# Mutating a minibinder against a nucleoside triphosphate pyrophosphohydrolase

The target is a nucleoside triphosphate pyrophosphohydrolase family protein from Actinomycetes.

Target sequence: MSADQHLLVAEFHRAFGHPVALMPTWRDQKTRELRIRLLLEEYDELRAAEAANDRIEIADALADIAYIAHGTMWVHGLPYWANKTFDGTLDDAVEKYRNARTLIEAHLALSVIQVQVRTHADTAGIPFAAVFTEVHASNMSKLGLDGKPIYRADGKILKGPNYFAPDIARILAEVDAA

Starting binder: MTEEEAYEAAKKLYSEIGYDPDNDDYSRKEIRESLVNIYKKFSKEKIPFTKKRARALLAYLEELVEYVEELKKR

Folding the sequences together gives this model.
């Protein structure tokens, strides 16, 4: 299941021209700093959603963190690896990822992040796989009719004519009604 | 391609370089899943998954698992 999600994110990286290394690779500092910033932004969104007790935004942020973690693994040419035997909180793993100095340190921290976001979803009764699939479909819906990204003159990705936002509220309502 | 088909194709590639991913001595479920992921990606993107890349990935995964096992002893 999580392995399938890893392949979905590879599809996104290919479609949008994001880096995918072909072998395990410790990338340059600028690339690593971008991946860290992306993950910390979504981590901050999760903390805000938790403080507000906003279950829809919690689900969205959990999926986004996992999405970025999968993408970061592809940027480094790393396979998905989620070792359930490691102790660690999400907070600790995010800190370890931010401070990682080697590929192995980064990979291990990302693996704990992947386990912990799914654990958080399970605890909150969030159907993580369904939410993740919806977020992925929404991201892919940004493509133009020719299957390619559309860019503004300054390089910003535009939403194509078939774009739709992820309908997380529907997914949560379906689980609550079951 | 099913997960089983991808695993068998990956296993065939790795046997050509002398590695058996079914060896349970190391509790290598993570290696099996990793082989499937990489094989599926390369096949979908029509990128050759060469023996050189397979060796590099395997060497890295073995180092990673050893690192993790050393952490567990603490």
């Amino acid at each position: 299941m999580s392995a399938d999600q890893h392949l979905l994110v590879a599809e996104f990286h290919r479609a949008f021209g994001h880096p995918v290394a072909l072998m395990p690779t410790w990338r340059d500092q600028k690339t690593r700093e971008l991946r860290i910033r992306l993950l910390l932004e979504e981590y901050d969104e999760l903390r805000a959603a938790e403080a507000a007790n906003d279950r829809i935004e919690i689900a969205d942020a959990l999926a986004d963190i996992a999405y970025i973690a999968h993408g970061t693994m592809w940027v480094h040419g790393l396979p998905y690896w989620a070792n359930k035997t490691f102790d660690g909180t999400l907070d600790d793993a995010v800190e370890k990822y931010r401070n990682a100095r080697t590929l192995i340190e980064a990979h291990l921290a990302l693996s704990v992040i992947q386990v912990q976001v799914r654990t958080h979803a399970d605890t909150a009764g969030i159907p993580f796989a369904a939410v993740f699939t919806e977020v992925h479909a929404s991201n892919m819906s940004k493509l133009g009719l020719d299957g390619k990204p559309i860019y503004r003159a300054d390089g910003k990705i535009l939403k194509g004519p078939n774009y739709f936002a992820p309908d997380i509220a529907r997914i949560l309502a379906e689980v609550d009604a079951a | 391609m099913t997960e089983e088909e991808a695993y068998e194709a990956a296993k065939k590639l790795y046997s050509e370089i002398g590695y058996d991913p079914d060896n349970d001595d190391y509790s290598r479920k993570e290696i099996r899943e990793s082989l499937v992921n990489i094989y599926k990606k390369f096949s979908k993107e029509k990128i050759p998954f060469t023996k050189k890349r397979a060796r590099a990935l395997l060497a890295y995964l073995e180092e990673l698992v050893e690192y993790v096992e050393e952490l567990k002893k603490r």

Every structure here, like every gain, loss or tie in binding, is a computed estimate rather than a measurement.

## Histidine in place of Val68

Binder Val68 rests against target Trp81. Would the histidine variant be predicted to bind more weakly or more strongly than its parent, the best design so far?

Result: Probably neither, so the parent stays. His68 keeps Trp81 and reaches target Phe86 and Leu108, but the wider contact brings no evident benefit.

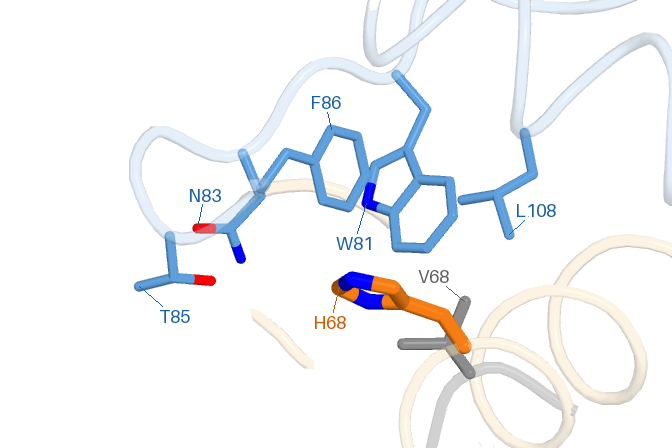
Histidine (orange) in place of Val68 (gray), near target Trp81, Phe86 and Leu108 (blue). Only one of the repeated predictions is pictured each time, with dashes for its possible hydrogen bonds; the discussion ignores those that don't recur across predictions.

## Glutamate in place of Val68

How would predicted binding shift if the binder took on glutamate at this same Trp81 contact?

Result: It would probably strengthen, and this variant becomes the parent. Glu68 packs against target Trp81 and Leu108 and hydrogen-bonds to Trp81, a bond that neither valine nor histidine makes and that may explain the gain. Binder Asn37 also gains a hydrogen bond to the target's Tyr80 backbone.

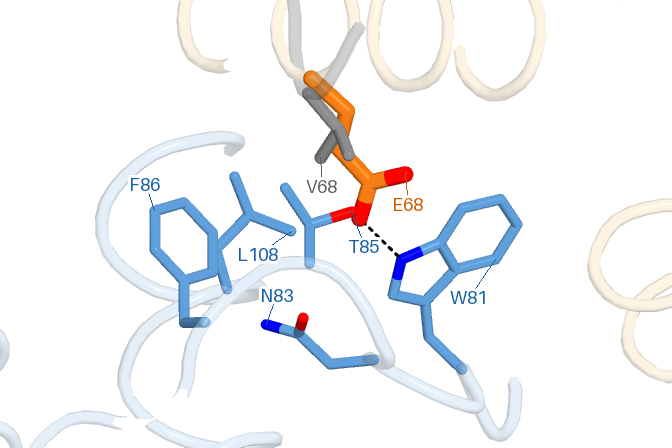
Glutamate in place of Val68, near target Trp81 and Leu108.

## Threonine in place of Asn37

Binder Asn37 touches target Tyr80 and hydrogen-bonds to the backbones of Ala3 and Tyr80. Does threonine weaken the modelled interaction?

Result: No, it is predicted to tighten, and Thr37 is carried forward. Threonine trades those bonds for contact with target Leu7, which may suit its methyl group. Binder Glu30 and Glu68 also pick up target Asn83.

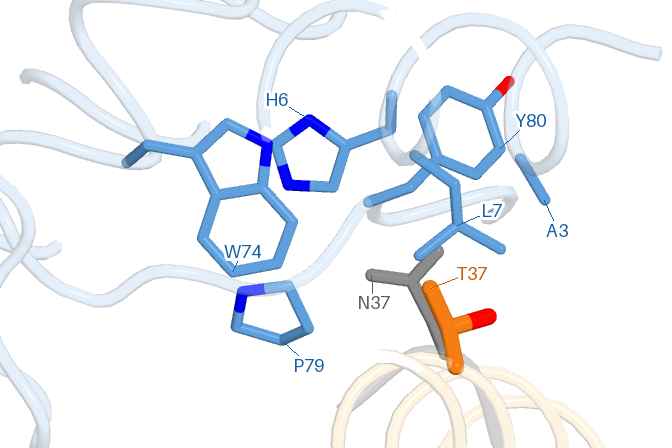
Threonine in place of Asn37, near target Ala3, Leu7 and Tyr80.

## Glutamine in place of Tyr60, isoleucine in place of Tyr67

Binder Tyr60 nestles among target Pro24, Leu78, Leu103, Ile104 and His107, hydrogen-bonding to the histidine. Binder Tyr67 covers Ile104 and Leu108. Is this variant a predicted gain or loss?

Result: Seemingly a large loss, so the parent stays. No reliable bound arrangement emerges. Removing both rings probably strips a largely hydrophobic patch of its cover, though the blame cannot be divided.

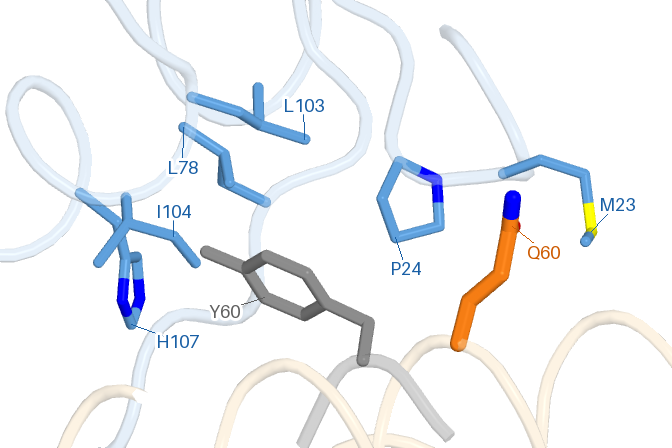
Glutamine in place of Tyr60, with target Pro24, Leu78, Ile104 and His107.

## Valine in place of Ser34, phenylalanine in place of Lys40

Binder Ser34 touches target Pro79 and hydrogen-bonds to the Tyr80 backbone, while binder Lys40 only grazes Leu7. Do these mutations give the target a stronger predicted partner?

Result: No, a weaker one is expected, and both are dropped. The binder shifts position, with Val34 against target Pro79 and Trp81 and Phe40 finding no lasting contact. Valine has no hydroxyl to hold the backbone, which may contribute.

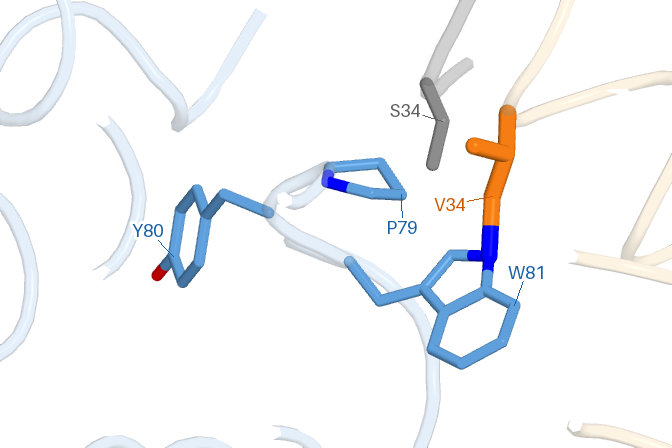
Valine in place of Ser34, near target Pro79, Tyr80 and Trp81.

## Histidine in place of Glu33, phenylalanine in place of Leu61

Binder Glu33 brushes target Ala82, and binder Leu61 lies against Trp81. Would this variant be expected to bind more weakly or more strongly?

Result: Far more weakly, most likely, so neither mutation is kept. His33 meets target Ala3, and Phe61 contacts Pro79 instead of Trp81. Binder Glu68 loses its bond to Trp81, and binder Glu45 its salt bridge to Arg14. The bulkier ring may unsettle the fit around Trp81, but histidine could share responsibility.

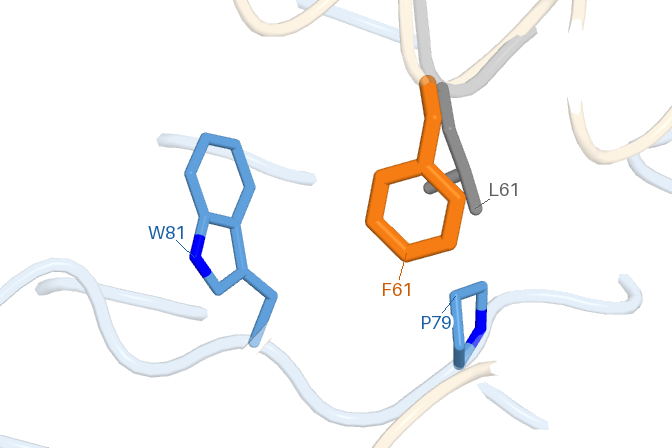
Phenylalanine in place of Leu61, near target Pro79 and Trp81.

## Aspartate in place of Tyr67

Binder Tyr67 spans target Ile104 and Leu108. How would computed binding shift with aspartate here?

Result: It would likely weaken, and tyrosine stays. Asp67 touches only Ile104, and the Glu45 salt bridge to target Arg14 disappears. A short, charged side chain is probably poor cover for two hydrophobic ones.

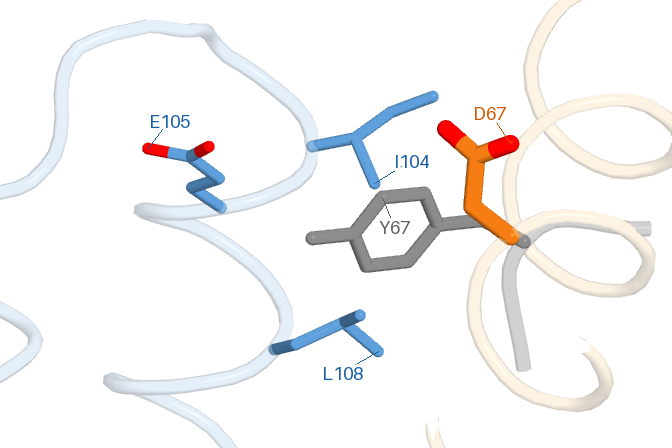
Aspartate in place of Tyr67, near target Ile104 and Leu108.

## Tyrosine in place of Ile38, lysine in place of Leu64

Binder Ile38 sits against target Trp74 and Pro79, and binder Leu64 against Trp81, Ile104 and Leu108. Do these mutations weaken the modelled interaction?

Result: Yes, it is predicted to weaken, and the parent stays. Tyr38 keeps Pro79 and bonds to the target's Gly77 backbone but leaves Trp74. Lys64 keeps Trp81 but trades Ile104 and Leu108 for His107. Either loss of hydrophobic packing could be responsible.

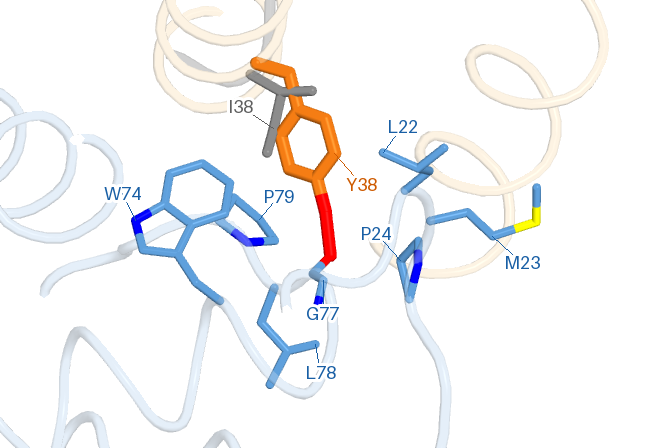
Tyrosine in place of Ile38, near target Trp74, Gly77 and Pro79.

## Tyrosine in place of Lys72

Binder Lys72 has no lasting contact with the target in the parent. Is tyrosine a gain or a loss for predicted binding?

Result: Seemingly a wash, so lysine remains. Tyr72 touches target Lys84 and Thr85 and bonds to the Thr85 backbone. Binder Glu68 meanwhile stops packing against Trp81 and Leu108, perhaps cancelling any benefit.

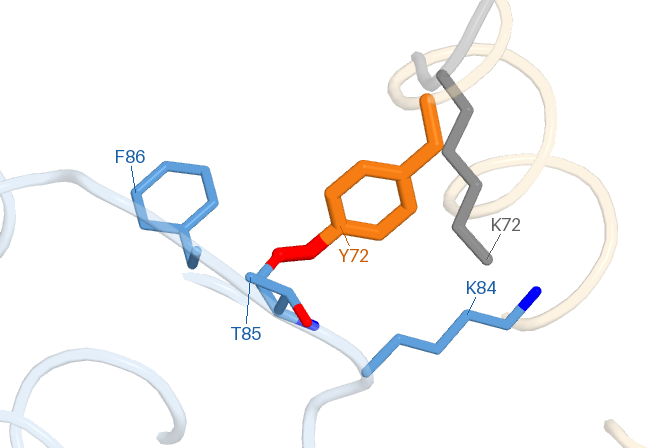
Tyrosine in place of Lys72, near target Lys84 and Thr85.

## Serine in place of Glu45

Binder Glu45 lies against target Arg14 and forms a salt bridge with it. Does serine give the target a stronger modelled partner?

Result: No, a weaker one is predicted, and glutamate stays. Ser45 only skims target Leu7 and Arg14, and binder Ser34 loses its hold on Pro79 and Tyr80. Serine probably lacks the reach and charge that arginine favors.

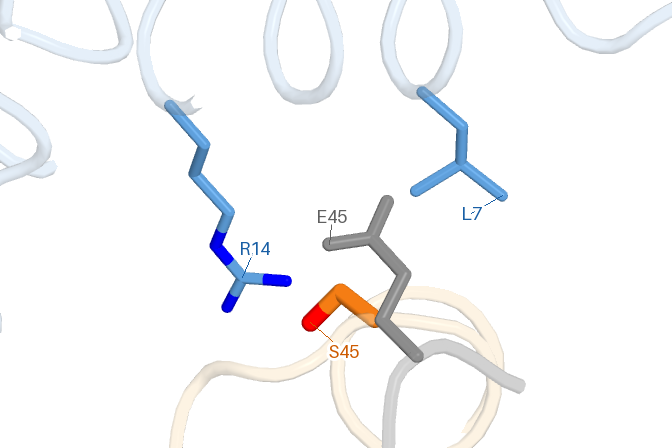
Serine in place of Glu45, near target Leu7 and Arg14, with the old binder laid onto the new pose.

## Arginine in place of Lys40, phenylalanine in place of Lys41

Binder Lys40 grazes target Leu7, and binder Lys41 touches Ala10 and Trp74. Would this variant be predicted to bind more weakly or more strongly?

Result: Much more strongly, most likely, and it becomes the parent. Arg40 packs against target Leu7 and forms a salt bridge with Asp4. Phe41 keeps Ala10 and Trp74 and adds Arg14 and Val20. A new charge pair and a ring in mostly nonpolar surroundings could both help, but neither is tested alone.

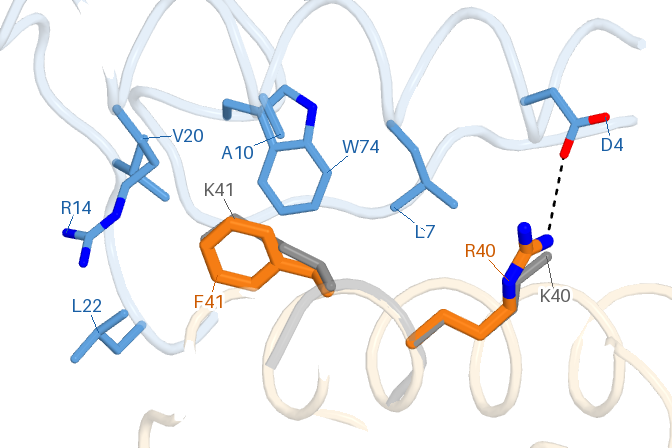
Arginine in place of Lys40 and phenylalanine in place of Lys41, near target Asp4, Leu7, Ala10, Val20 and Trp74.

## Glutamate in place of Leu71

Binder Leu71 makes only glancing contact with target Leu108. How would predicted binding shift with glutamate?

Result: It would probably not shift, and the parent stays. Glu71 makes no persistent target contact, which suggests that this position lies at the fringe of the interface.

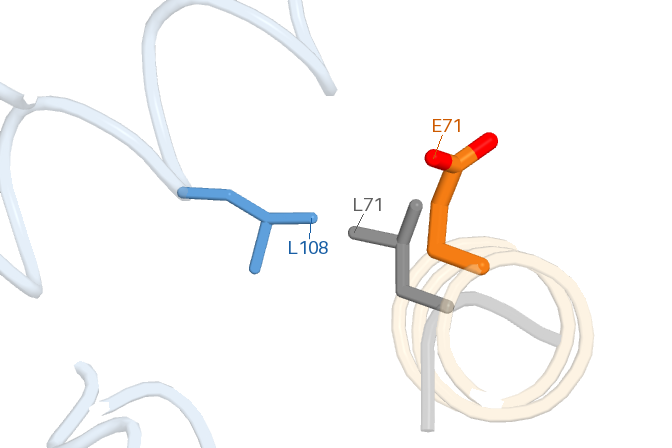
Glutamate in place of Leu71, near target Leu108.

## Asparagine in place of Tyr60, valine in place of Leu61

Binder Tyr60 contacts target Pro24, Leu78, Leu103, Ile104 and His107, while binder Leu61 meets Trp81. Do these mutations weaken the computed interaction?

Result: Yes, it is predicted to weaken greatly, and both are dropped. Asn60 retains the hydrogen bond to His107 but packs only against Pro24. Val61 touches target Pro79 and Trp81. The bond apparently cannot make up for the lost ring, though valine may also contribute.

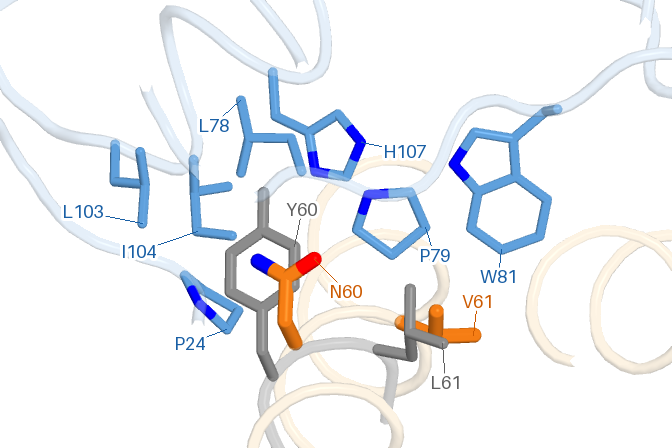
Asparagine in place of Tyr60 and valine in place of Leu61, near target Pro24, Pro79, Trp81 and His107.

## Alanine in place of Phe42

Binder Phe42 leans on target Leu22. Is alanine a predicted gain or loss for binding?

Result: Seemingly a large loss, so phenylalanine stays. Ala42 hardly reaches Leu22, and binder Phe41 picks up that contact without rescuing the variant. The missing ring probably leaves a hydrophobic gap and may loosen the binder's own packing.

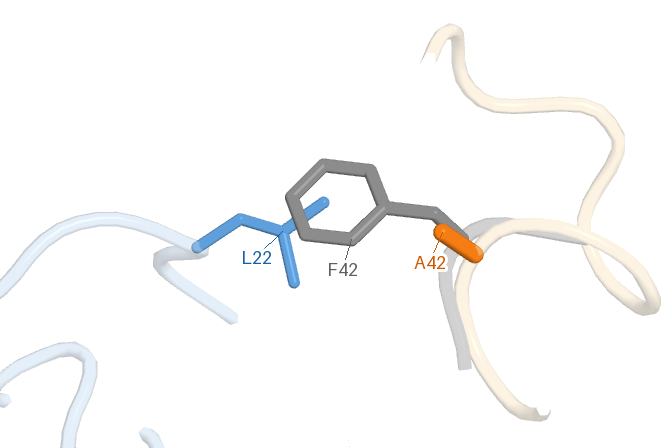
Alanine in place of Phe42, near target Leu22.

## Tyrosine in place of Leu64

Binder Leu64 bridges target Trp81, Ile104 and Leu108. Does tyrosine give the target a stronger predicted partner?

Result: No, a far weaker one is expected, and leucine stays. Tyr64 touches Trp81 and His107 and hydrogen-bonds to Trp81 but, like lysine earlier, abandons Ile104 and Leu108. The site seems to suit a compact, branched, nonpolar side chain.

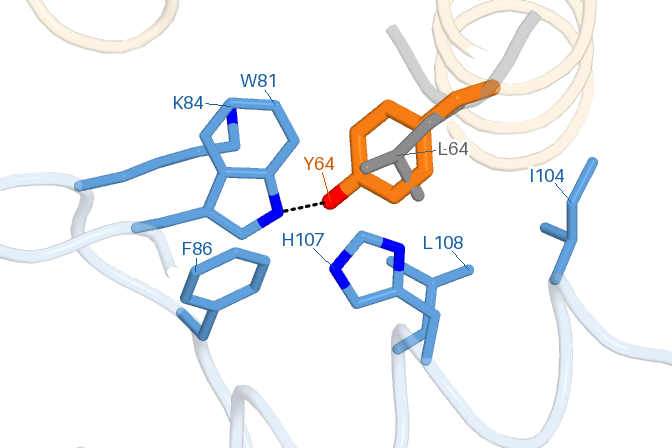
Tyrosine in place of Leu64, near target Trp81, Ile104, His107 and Leu108.

## Alanine in place of Leu61

Binder Leu61 packs against target Trp81. Would the alanine variant be expected to bind more weakly or more strongly?

Result: Far more weakly, most likely, so the parent stays. Ala61 loses steady contact with the target, while binder Ile38 slips off Trp74 and binder Leu64 off Ile104. Leucine's size and shape probably brace this region, consistent with the losses in the variants carrying phenylalanine or valine here.

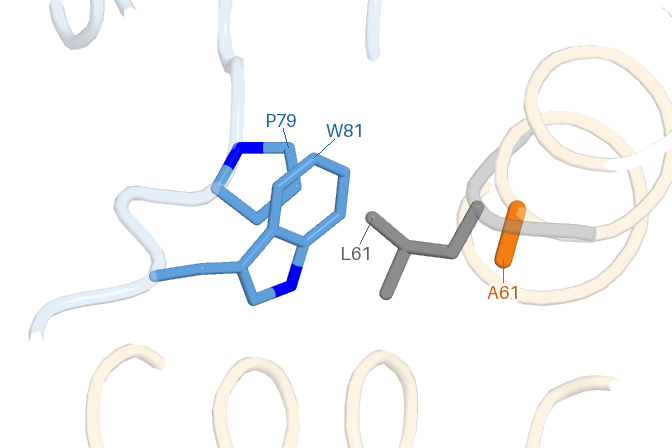
Alanine in place of Leu61, near target Pro79 and Trp81.

## What does this target want from a binder?

The best design carries Thr37, Arg40, Phe41 and Glu68. It is predicted to bind far better than the starting binder, with a confidently modelled interface.

Final binder: MTEEEAYEAAKKLYSEIGYDPDNDDYSRKEIRESLVTIYRFFSKEKIPFTKKRARALLAYLEELVEYEEELKKR

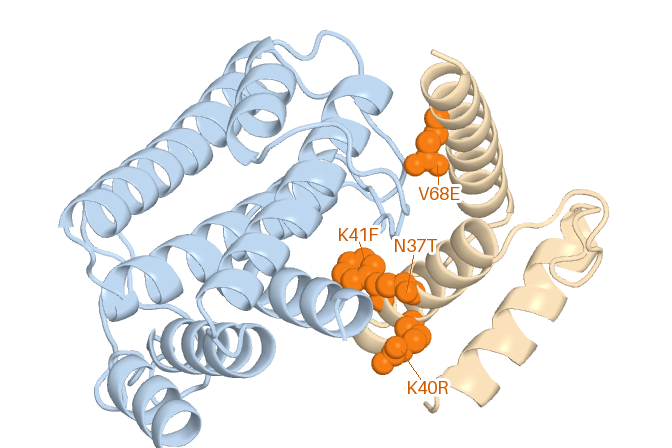
The final complex, with the target pale blue, the binder pale orange and the side chains that differ from the start as orange spheres.

The predictions favor well-fitted hydrophobic contacts: binder Phe42 on target Leu22, Leu61 on Trp81, Leu64 between Trp81, Ile104 and Leu108, and Tyr67 over Ile104 and Leu108. Binder Tyr60 in the pocket by target His107 and Ile38 on Trp74 also look important, though each was changed only alongside another mutation.

Around this core, they favor binder Glu68 hydrogen-bonded to target Trp81, Glu45 paired with Arg14, and Thr37 against Leu7. Arg40 and Phe41 are favored as a pair, the first facing target Asp4 and the second among Ala10, Val20 and Trp74.

The predictions argue against shrinking the core side chains, putting charge on the Ile104 and Leu108 patch, or replacing Leu64 with a larger ring. A hydrogen bond does not appear to compensate for lost core packing, and the mutations tried at binder positions 71 and 72 make little predicted difference.